Scientist: The target is a bacterial YgiT-type zinc finger domain-containing protein: MKITKSHNLCPLCGGTKKKGKTIFAVDLGFGVVVVREVPATVCSQCGADWIGDSVAKKLEKIVEEARKRHNLVEVMSLSK

The starting nanobody, numbered sequentially along its chain, is: EVQLVESGGGLVQAGGSLRLSCVASGINLFFYMVAWYRQPPGNERDWVATIYNERIYYADSVKGRFTVSRDNAKNTLYLQMNSLEPEDTATYYCWDHQADIWGQGTLVTVSS

The two are predicted to dock like this:
């Protein structure tokens, strides 16, 4: 299978992309952070999903701050 | 700045094994979809494998022979290549799908 560099098509199978939302959970060891309403791309053909670069950077910051707080469980939403 | 640096390439006899590394900086690999590609001499880049979060995908041509793993503490992606064949000869690249960033590549030569 050859994968094109087109951002209009799924990088795994070449199928159609669609927008969606997901829940992203990170186990910190001492606790867990759950982030709801995370924007994601979903391939309608193969079902793979992923978050974009800007969302990934945002989640990384959220997880870094949660690590400092040391709560057993945090649940938050990415919606504005 | 996002950088991906591949290493571990070299010359190996058919049937042998080799482990490639892709060290990332400027991103946390856990949150990114990162892939191994290879470019055989005189040919286009072909997809090899992809890791995203805890999910790993392989091209049919390498299933059962190649294994991808990630070390989050070292922010490093690995490609373990076993049962190598001359057809596996290529420059191997890692690619960050979200940032559209490629590494410089590491050459693997498999001799018969």
């Amino acid at each position: 299978m050859k994968i094109t560099k087109s951002h209009n098509l799924c990088p795994l199978c070449g199928g159609t992309k669609k927008k969606g939302k997901t829940i992203f959970a990170v186990d910190l060891g001492f606790g867990v952070v759950v982030v709801r309403e995370v924007p994601a791309t979903v391939c309608s053909q193969c079902g793979a999903d992923w978050i974009g670069d800007s969302v990934a950077k945002k989640l990384e910051k959220i997880v870094e701050e949660a690590r400092k707080r040391h709560n057993l469980v945090e649940v938050m939403s990415l919606s504005k | 700045e996002v950088q991906l640096v591949e290493s571990g390439g070299g010359l190996v006899q058919a049937g042998g094994s080799l482990r490639l590394s892709c060290v990332a900086s400027g991103i946390n690999l856990f949150f990114y979809m990162v892939a191994w590609y290879r470019q055989p001499p005189g040919n286009e880049r072909d997809w090899v494998a992809t890791i995203y979060n805890e999910r790993i995908y392989y091209a049919d041509s390498v299933k059962g022979r190649f294994t991808v793993s990630r070390d989050n503490a070292k922010n490093t992606l690995y490609l373990q290549m076993n049962s190598l064949e001359p057809e596996d000869t290529a420059t191997y690249y890692c690619w960050d799908h979200q940032a559209d960033i490629w590494g410089q590549g590491t050459l693997v030569t498999v001799s018969s």

Colleague: Every structure and every effect on binding here comes from computation, not from experiment.

Scientist: Suppose the nanobody carries N28H+F31N+R55Y. Does it become a poorer binder?

Colleague: Yes, a far poorer one by prediction, with no reliable pose. Originally, in CDR1, Asn28 touches the target's Glu60, while Phe31 nestles among its Phe24, Ala56, Leu59, Glu60 and Val63. In CDR2, Arg55 forms a salt bridge with target Asp49. Losing either the ring or the charge could matter.

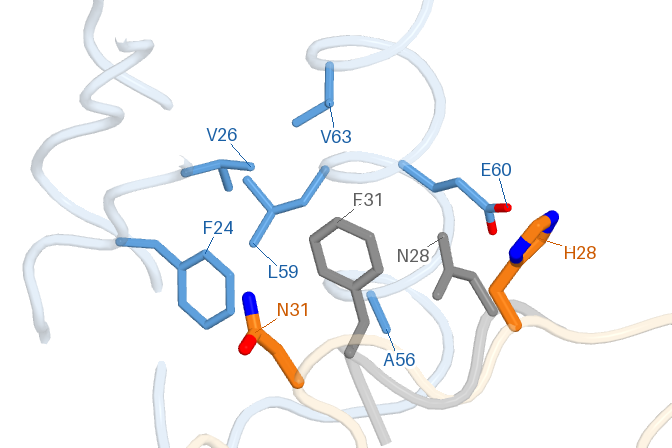
F31N and N28H laid onto the earlier pose near target Phe24, Leu59 and Glu60, with old side chains gray, new ones orange and target residues blue. These views use one predicted model apiece and draw its polar contacts as dashes; a bond that most other predictions lack is treated as absent in the text.

Scientist: Rank F30V+Y32P+R55G against the reference, still the starting design. Which binds more strongly?

Colleague: The reference, by a wide predicted margin. Its Phe30 rests on target Phe24 and Val26, and its Tyr32 hydrogen-bonds to target Asp53. Valine is smaller, proline cannot donate that bond, and glycine gives up Arg55's salt bridge. The variant has no dependable pose, and the causes can't be separated.

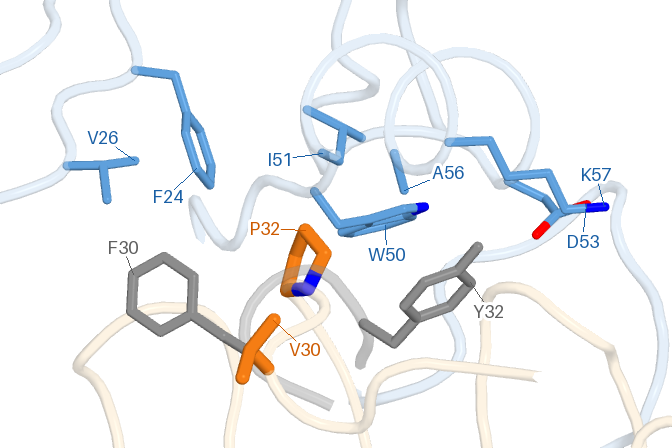
Y32P and F30V laid onto the earlier pose, near target Phe24, Val26 and Asp53.

Scientist: Is the effect of F30L+Y32P+Y52Q on affinity positive, negative or null?

Colleague: Negative in the model, and the pose is uncertain. Besides changing CDR1, this removes CDR2's Tyr52, which lies against target Asp49, Trp50 and Ile51 and hydrogen-bonds to the Ile51 backbone. Glutamine can form hydrogen bonds but lacks the ring, though any of these substitutions could be responsible.

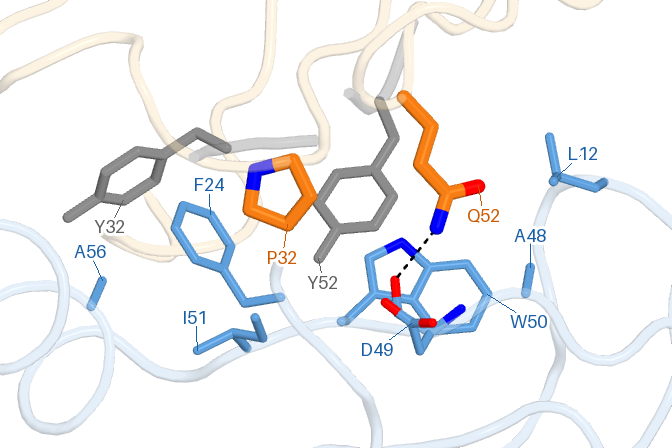
Y52Q and Y32P, with target Asp49, Trp50, Ile51 and Ala56.

Scientist: Is F31S alone an improvement?

Colleague: No, it's predicted to be a large step backward, with no convincing pose. The nanobody's Phe31 fills a mostly hydrophobic patch between the target's Phe24 strand and its helix. Small, polar serine presumably leaves that patch uncovered.

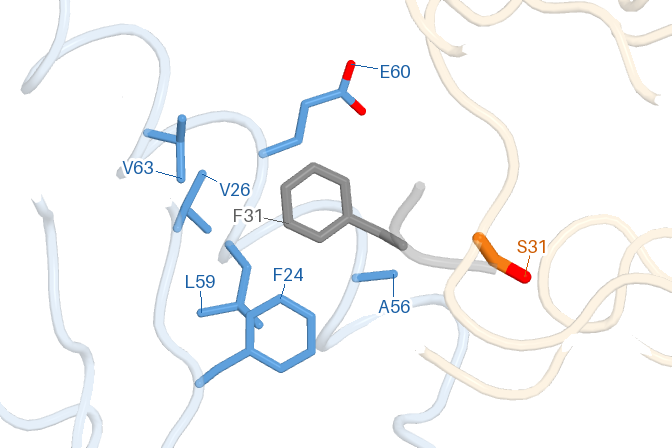
F31S laid onto the earlier pose, beside target Phe24, Ala56, Leu59 and Val63.

Scientist: Does Y52K help or hurt?

Colleague: It hurts, according to the prediction. Lysine might in principle pair with the target's Asp49, but no trustworthy pose emerges. A flexible, charged chain seems a poor replacement for tyrosine's flat ring against target Trp50.

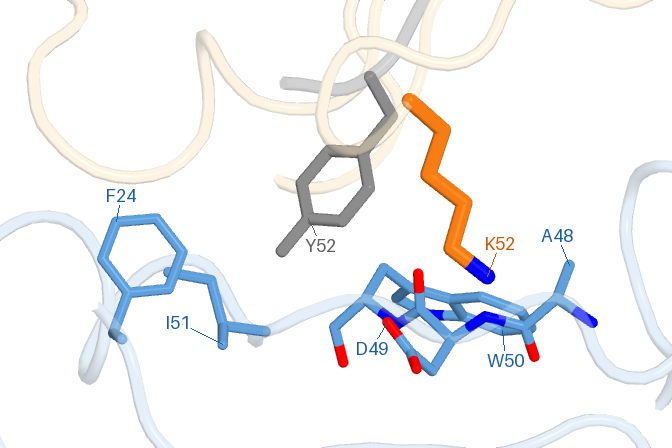
Y52K laid onto the earlier pose, beside target Asp49, Trp50 and Ile51.

Scientist: Would you expect H97Y+A99K to help the nanobody engage the target?

Colleague: Yes, it should help greatly, and it becomes the reference. In CDR3, Tyr97 keeps histidine's packing on target Pro11 and Trp50, but hydrogen-bonds to Lys17 instead of Trp50. Ala99 has no steady contact, whereas Lys99 forms a salt bridge with target Asp53, despite the like charge of Lys57 nearby. Longer reach and charge pairing may both contribute.

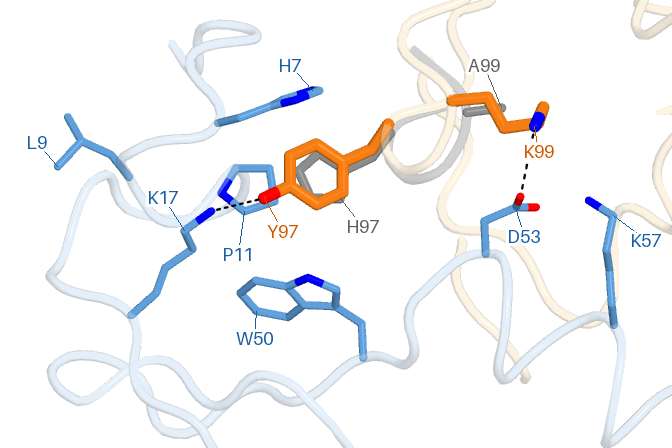
H97Y and A99K, with target Pro11, Lys17, Trp50, Asp53 and Lys57.

Scientist: Suppose we add F30Y. Is the result a poorer binder?

Colleague: No, it's predicted to be about as good, so Phe30 stays. Tyrosine preserves the packing on target Phe24 and Val26 and adds a hydrogen bond to the Ala25 backbone. That bond may only repay the cost of taking the hydroxyl out of water.

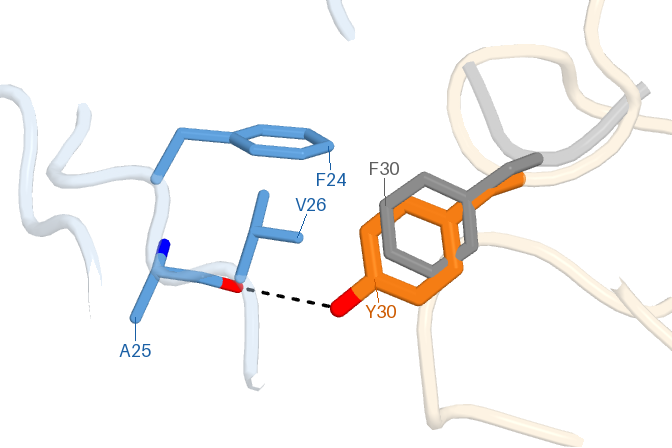
F30Y, with target Phe24, Ala25 and Val26.

Scientist: How does M33I rank against the reference?

Colleague: The reference is predicted to bind more strongly. Met33, in CDR1, touches target Pro11 and Trp50, while Ile33 keeps only Trp50. In this setting, the shorter, branched side chain seems to fall short of the proline.

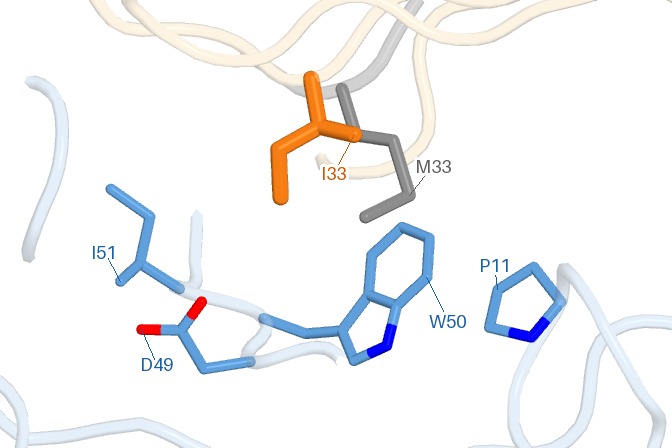
M33I, with target Pro11 and Trp50.

Scientist: Is the effect of Y52E+Y97D positive, negative or null?

Colleague: Strongly negative, as computed, with no reliable pose. Both of these nanobody tyrosines pack on the target's Trp50, and Tyr97 also covers Pro11. Carboxylates probably suit those nonpolar surfaces badly, especially with target Asp49 close by.

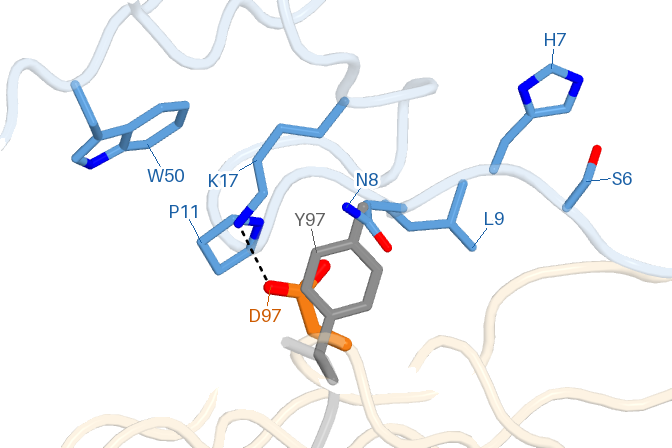
Y97D, with target Pro11, Lys17 and Trp50.

Scientist: With the new CDR3 in place, is F31S an improvement?

Colleague: No, the prediction is again a large step backward, without a settled pose. In this reference Phe31 also touches target Ile51. The CDR3 changes apparently can't make up for emptying that hydrophobic patch.

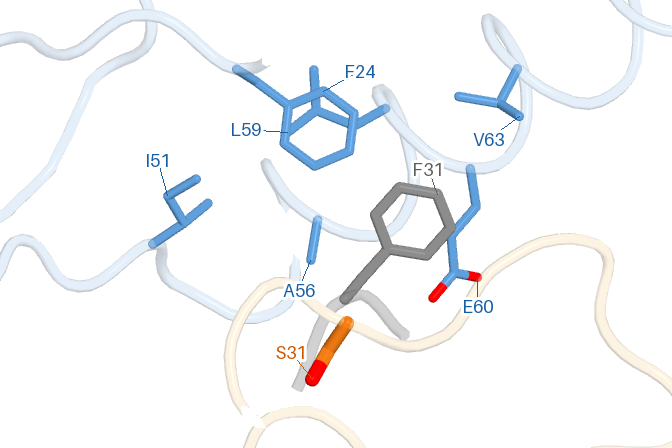
F31S, with target Phe24, Ile51, Leu59 and Val63.

Scientist: Does N28K+Y57L+Y97W help or hurt?

Colleague: It's predicted to hurt. Lys28 still touches target Glu60, but makes no salt bridge. Leu57, in CDR2, retains tyrosine's contact with target Leu12. Trp97 keeps Pro11 and Trp50 but loses the hydrogen bond to Lys17, a possible cost that this combination doesn't isolate.

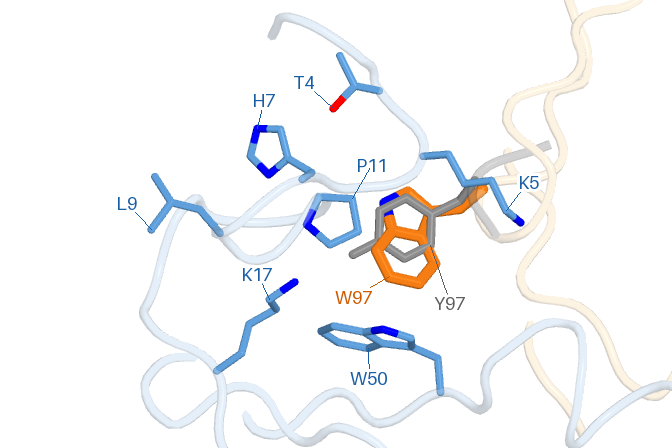
Y97W, with target Pro11, Lys17 and Trp50.

Scientist: Would you expect Y52E by itself to help engagement?

Colleague: No, it should hinder it severely. Glu52 gives up tyrosine's contacts with target Trp50 and the Ile51 backbone, settling against Ala48 and Asp49. It hydrogen-bonds to the Asp49 backbone, but sits near that residue's negative charge. The pose shifts, and CDR1 loses some contact with the target helix. Repulsion probably compounds the loss of the ring.

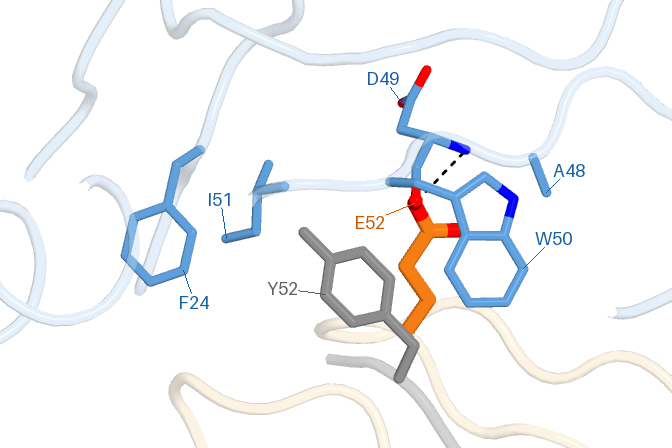
Y52E, with target Ala48, Asp49, Trp50 and Ile51.

Scientist: Suppose F31Y+M33I+I56T is present. Does binding get poorer?

Colleague: No, it's predicted to get better, and this is the new reference. Tyr31 keeps phenylalanine's contacts except target Val63. Ile33 now reaches both Pro11 and Trp50, and CDR2 position 56 makes no steady contact before or after. Nanobody Asn28, Tyr37 and Tyr97 gain hydrogen bonds to target Glu60 and the backbones of Thr4 and His7, respectively. Since M33I alone is unfavorable, context seems to matter, but no single substitution can take the credit.

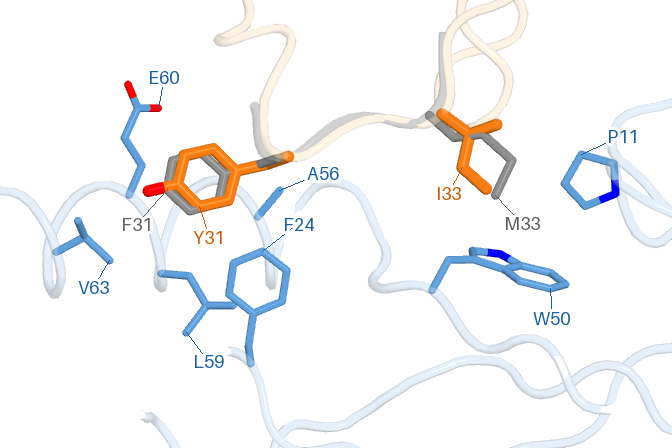
F31Y and M33I, with target Pro11, Phe24, Trp50 and Glu60.

Scientist: Which binds more strongly, Y31W+Y52S+Y57R or that reference?

Colleague: The reference, by far, in the prediction. Trp31 actually adds target Val26 and Val63 and a hydrogen bond to Glu60, and Arg57 still touches Leu12. But Ser52 leaves target Trp50 for Leu12, and Tyr97 loses its bond to Lys17. Given the other variants at position 52, I suspect the missing tyrosine there.

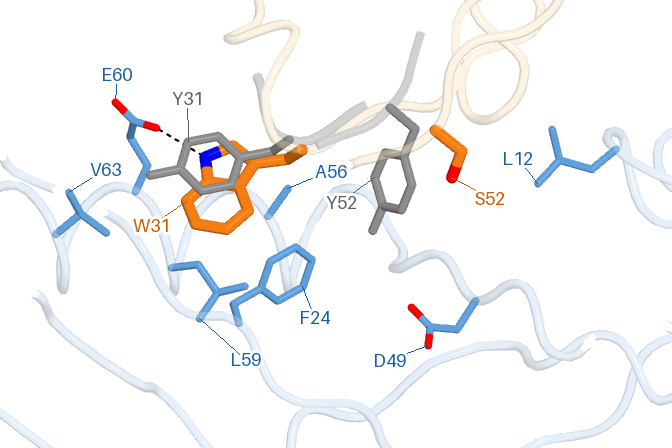
Y31W and Y52S, with target Leu12, Phe24, Glu60 and Val63.

Scientist: Is N53R positive, negative or null for affinity?

Colleague: Positive, as modelled, and it is carried forward. Asn53, in CDR2, only grazes target Phe24 and Ala25. Arginine lies against Phe24 and hydrogen-bonds to the Ala25 backbone. Its long chain and polar tip seem well matched to an aromatic ring beside an accessible strand backbone.

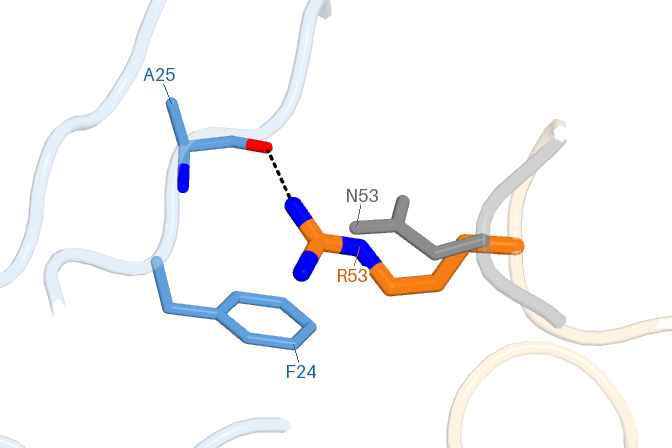
N53R, with target Phe24 and Ala25.

Scientist: Is Y52A an improvement on that?

Colleague: No, it's a large predicted setback. Alanine makes no steady contact, giving up target Trp50 and the Ile51 backbone. Nanobody Arg53 and Tyr97 also lose their hydrogen bonds to the Ala25 and His7 backbones, which suggests that Tyr52 helps hold other contacts in position.

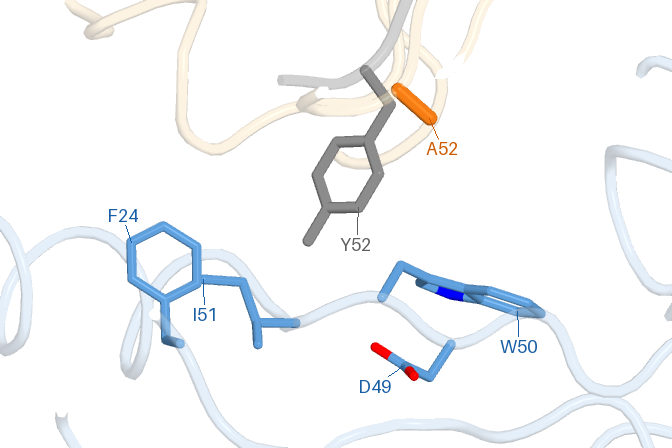
Y52A, with target Phe24, Trp50 and Ile51.

Scientist: Does Y31F+K99R help or hurt?

Colleague: It hurts badly in the model, and no credible pose remains. Tyr31 loses only its hydroxyl at the Phe24 patch, and phenylalanine serves there in earlier references. Arginine keeps Lys99's charge but may fit less well near target Asp53 and Lys57. The contacts don't explain so large a drop.

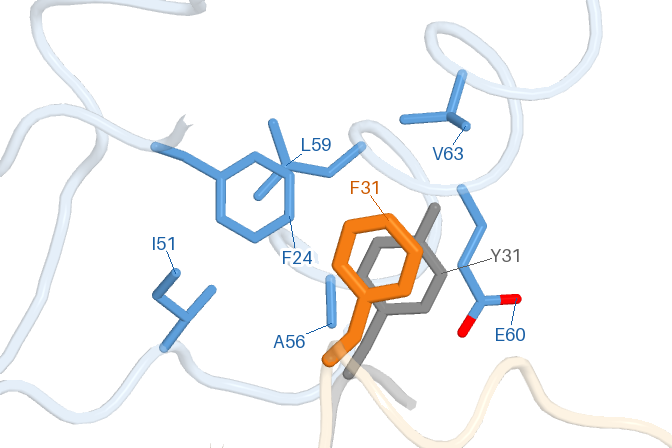
Y31F, with target Phe24, Ile51, Leu59 and Glu60.

Scientist: Would you expect R53L to help engagement?

Colleague: No, it should hinder it greatly. Leucine still packs on target Phe24 but cannot hydrogen-bond to the Ala25 backbone. The pose shifts, parting nanobody Asn28 from target Glu60 and Tyr31 from Ile51. Hydrophobic contact alone seems insufficient here.

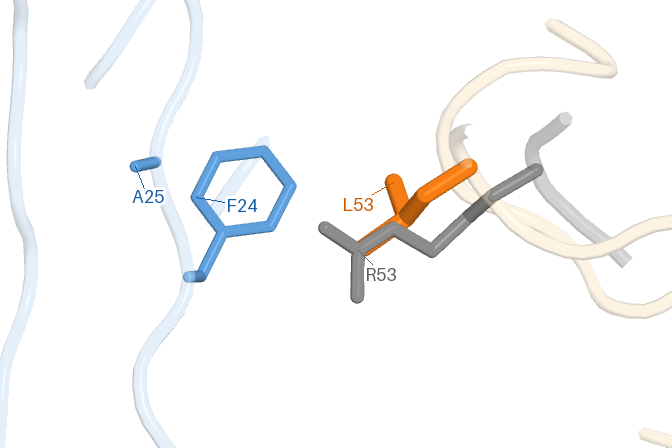
R53L, with target Phe24 and Ala25.

Scientist: Which design is best overall?

Colleague: The one carrying F31Y+M33I+N53R+I56T+H97Y+A99K. It has a confidently modelled interface and is predicted to bind far better than the start: EVQLVESGGGLVQAGGSLRLSCVASGINLFYYIVAWYRQPPGNERDWVATIYRERTYYADSVKGRFTVSRDNAKNTLYLQMNSLEPEDTATYYCWDYQKDIWGQGTLVTVSS

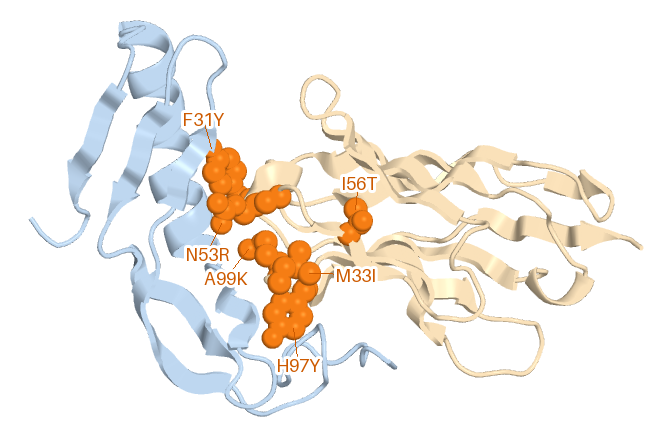
The final complex, with the target pale blue, the binder pale orange and side chains that differ from the start as orange spheres.

Scientist: So what does this target want from a binder?

Colleague: The predictions favor aromatic rings at its hydrophobic sites: phenylalanine or tyrosine at nanobody position 31, between target Phe24 and the helix, and tyrosine at 52, against Trp50 and the Ile51 backbone. Either phenylalanine or tyrosine serves at 30. Arginine at 53 suits target Phe24 and the Ala25 backbone. Tyr97, covering target Pro11 and Trp50, and Lys99, pairing with Asp53, are favored as a pair.

They disfavor small polar residues at 31, leucine at 53 and every replacement tried at 52, where an acid also meets the charge of target Asp49. Proline at 32 appears only in poorer combinations, and isoleucine at 33 seems to depend on context. An added hydrogen bond or contact doesn't guarantee better predicted binding.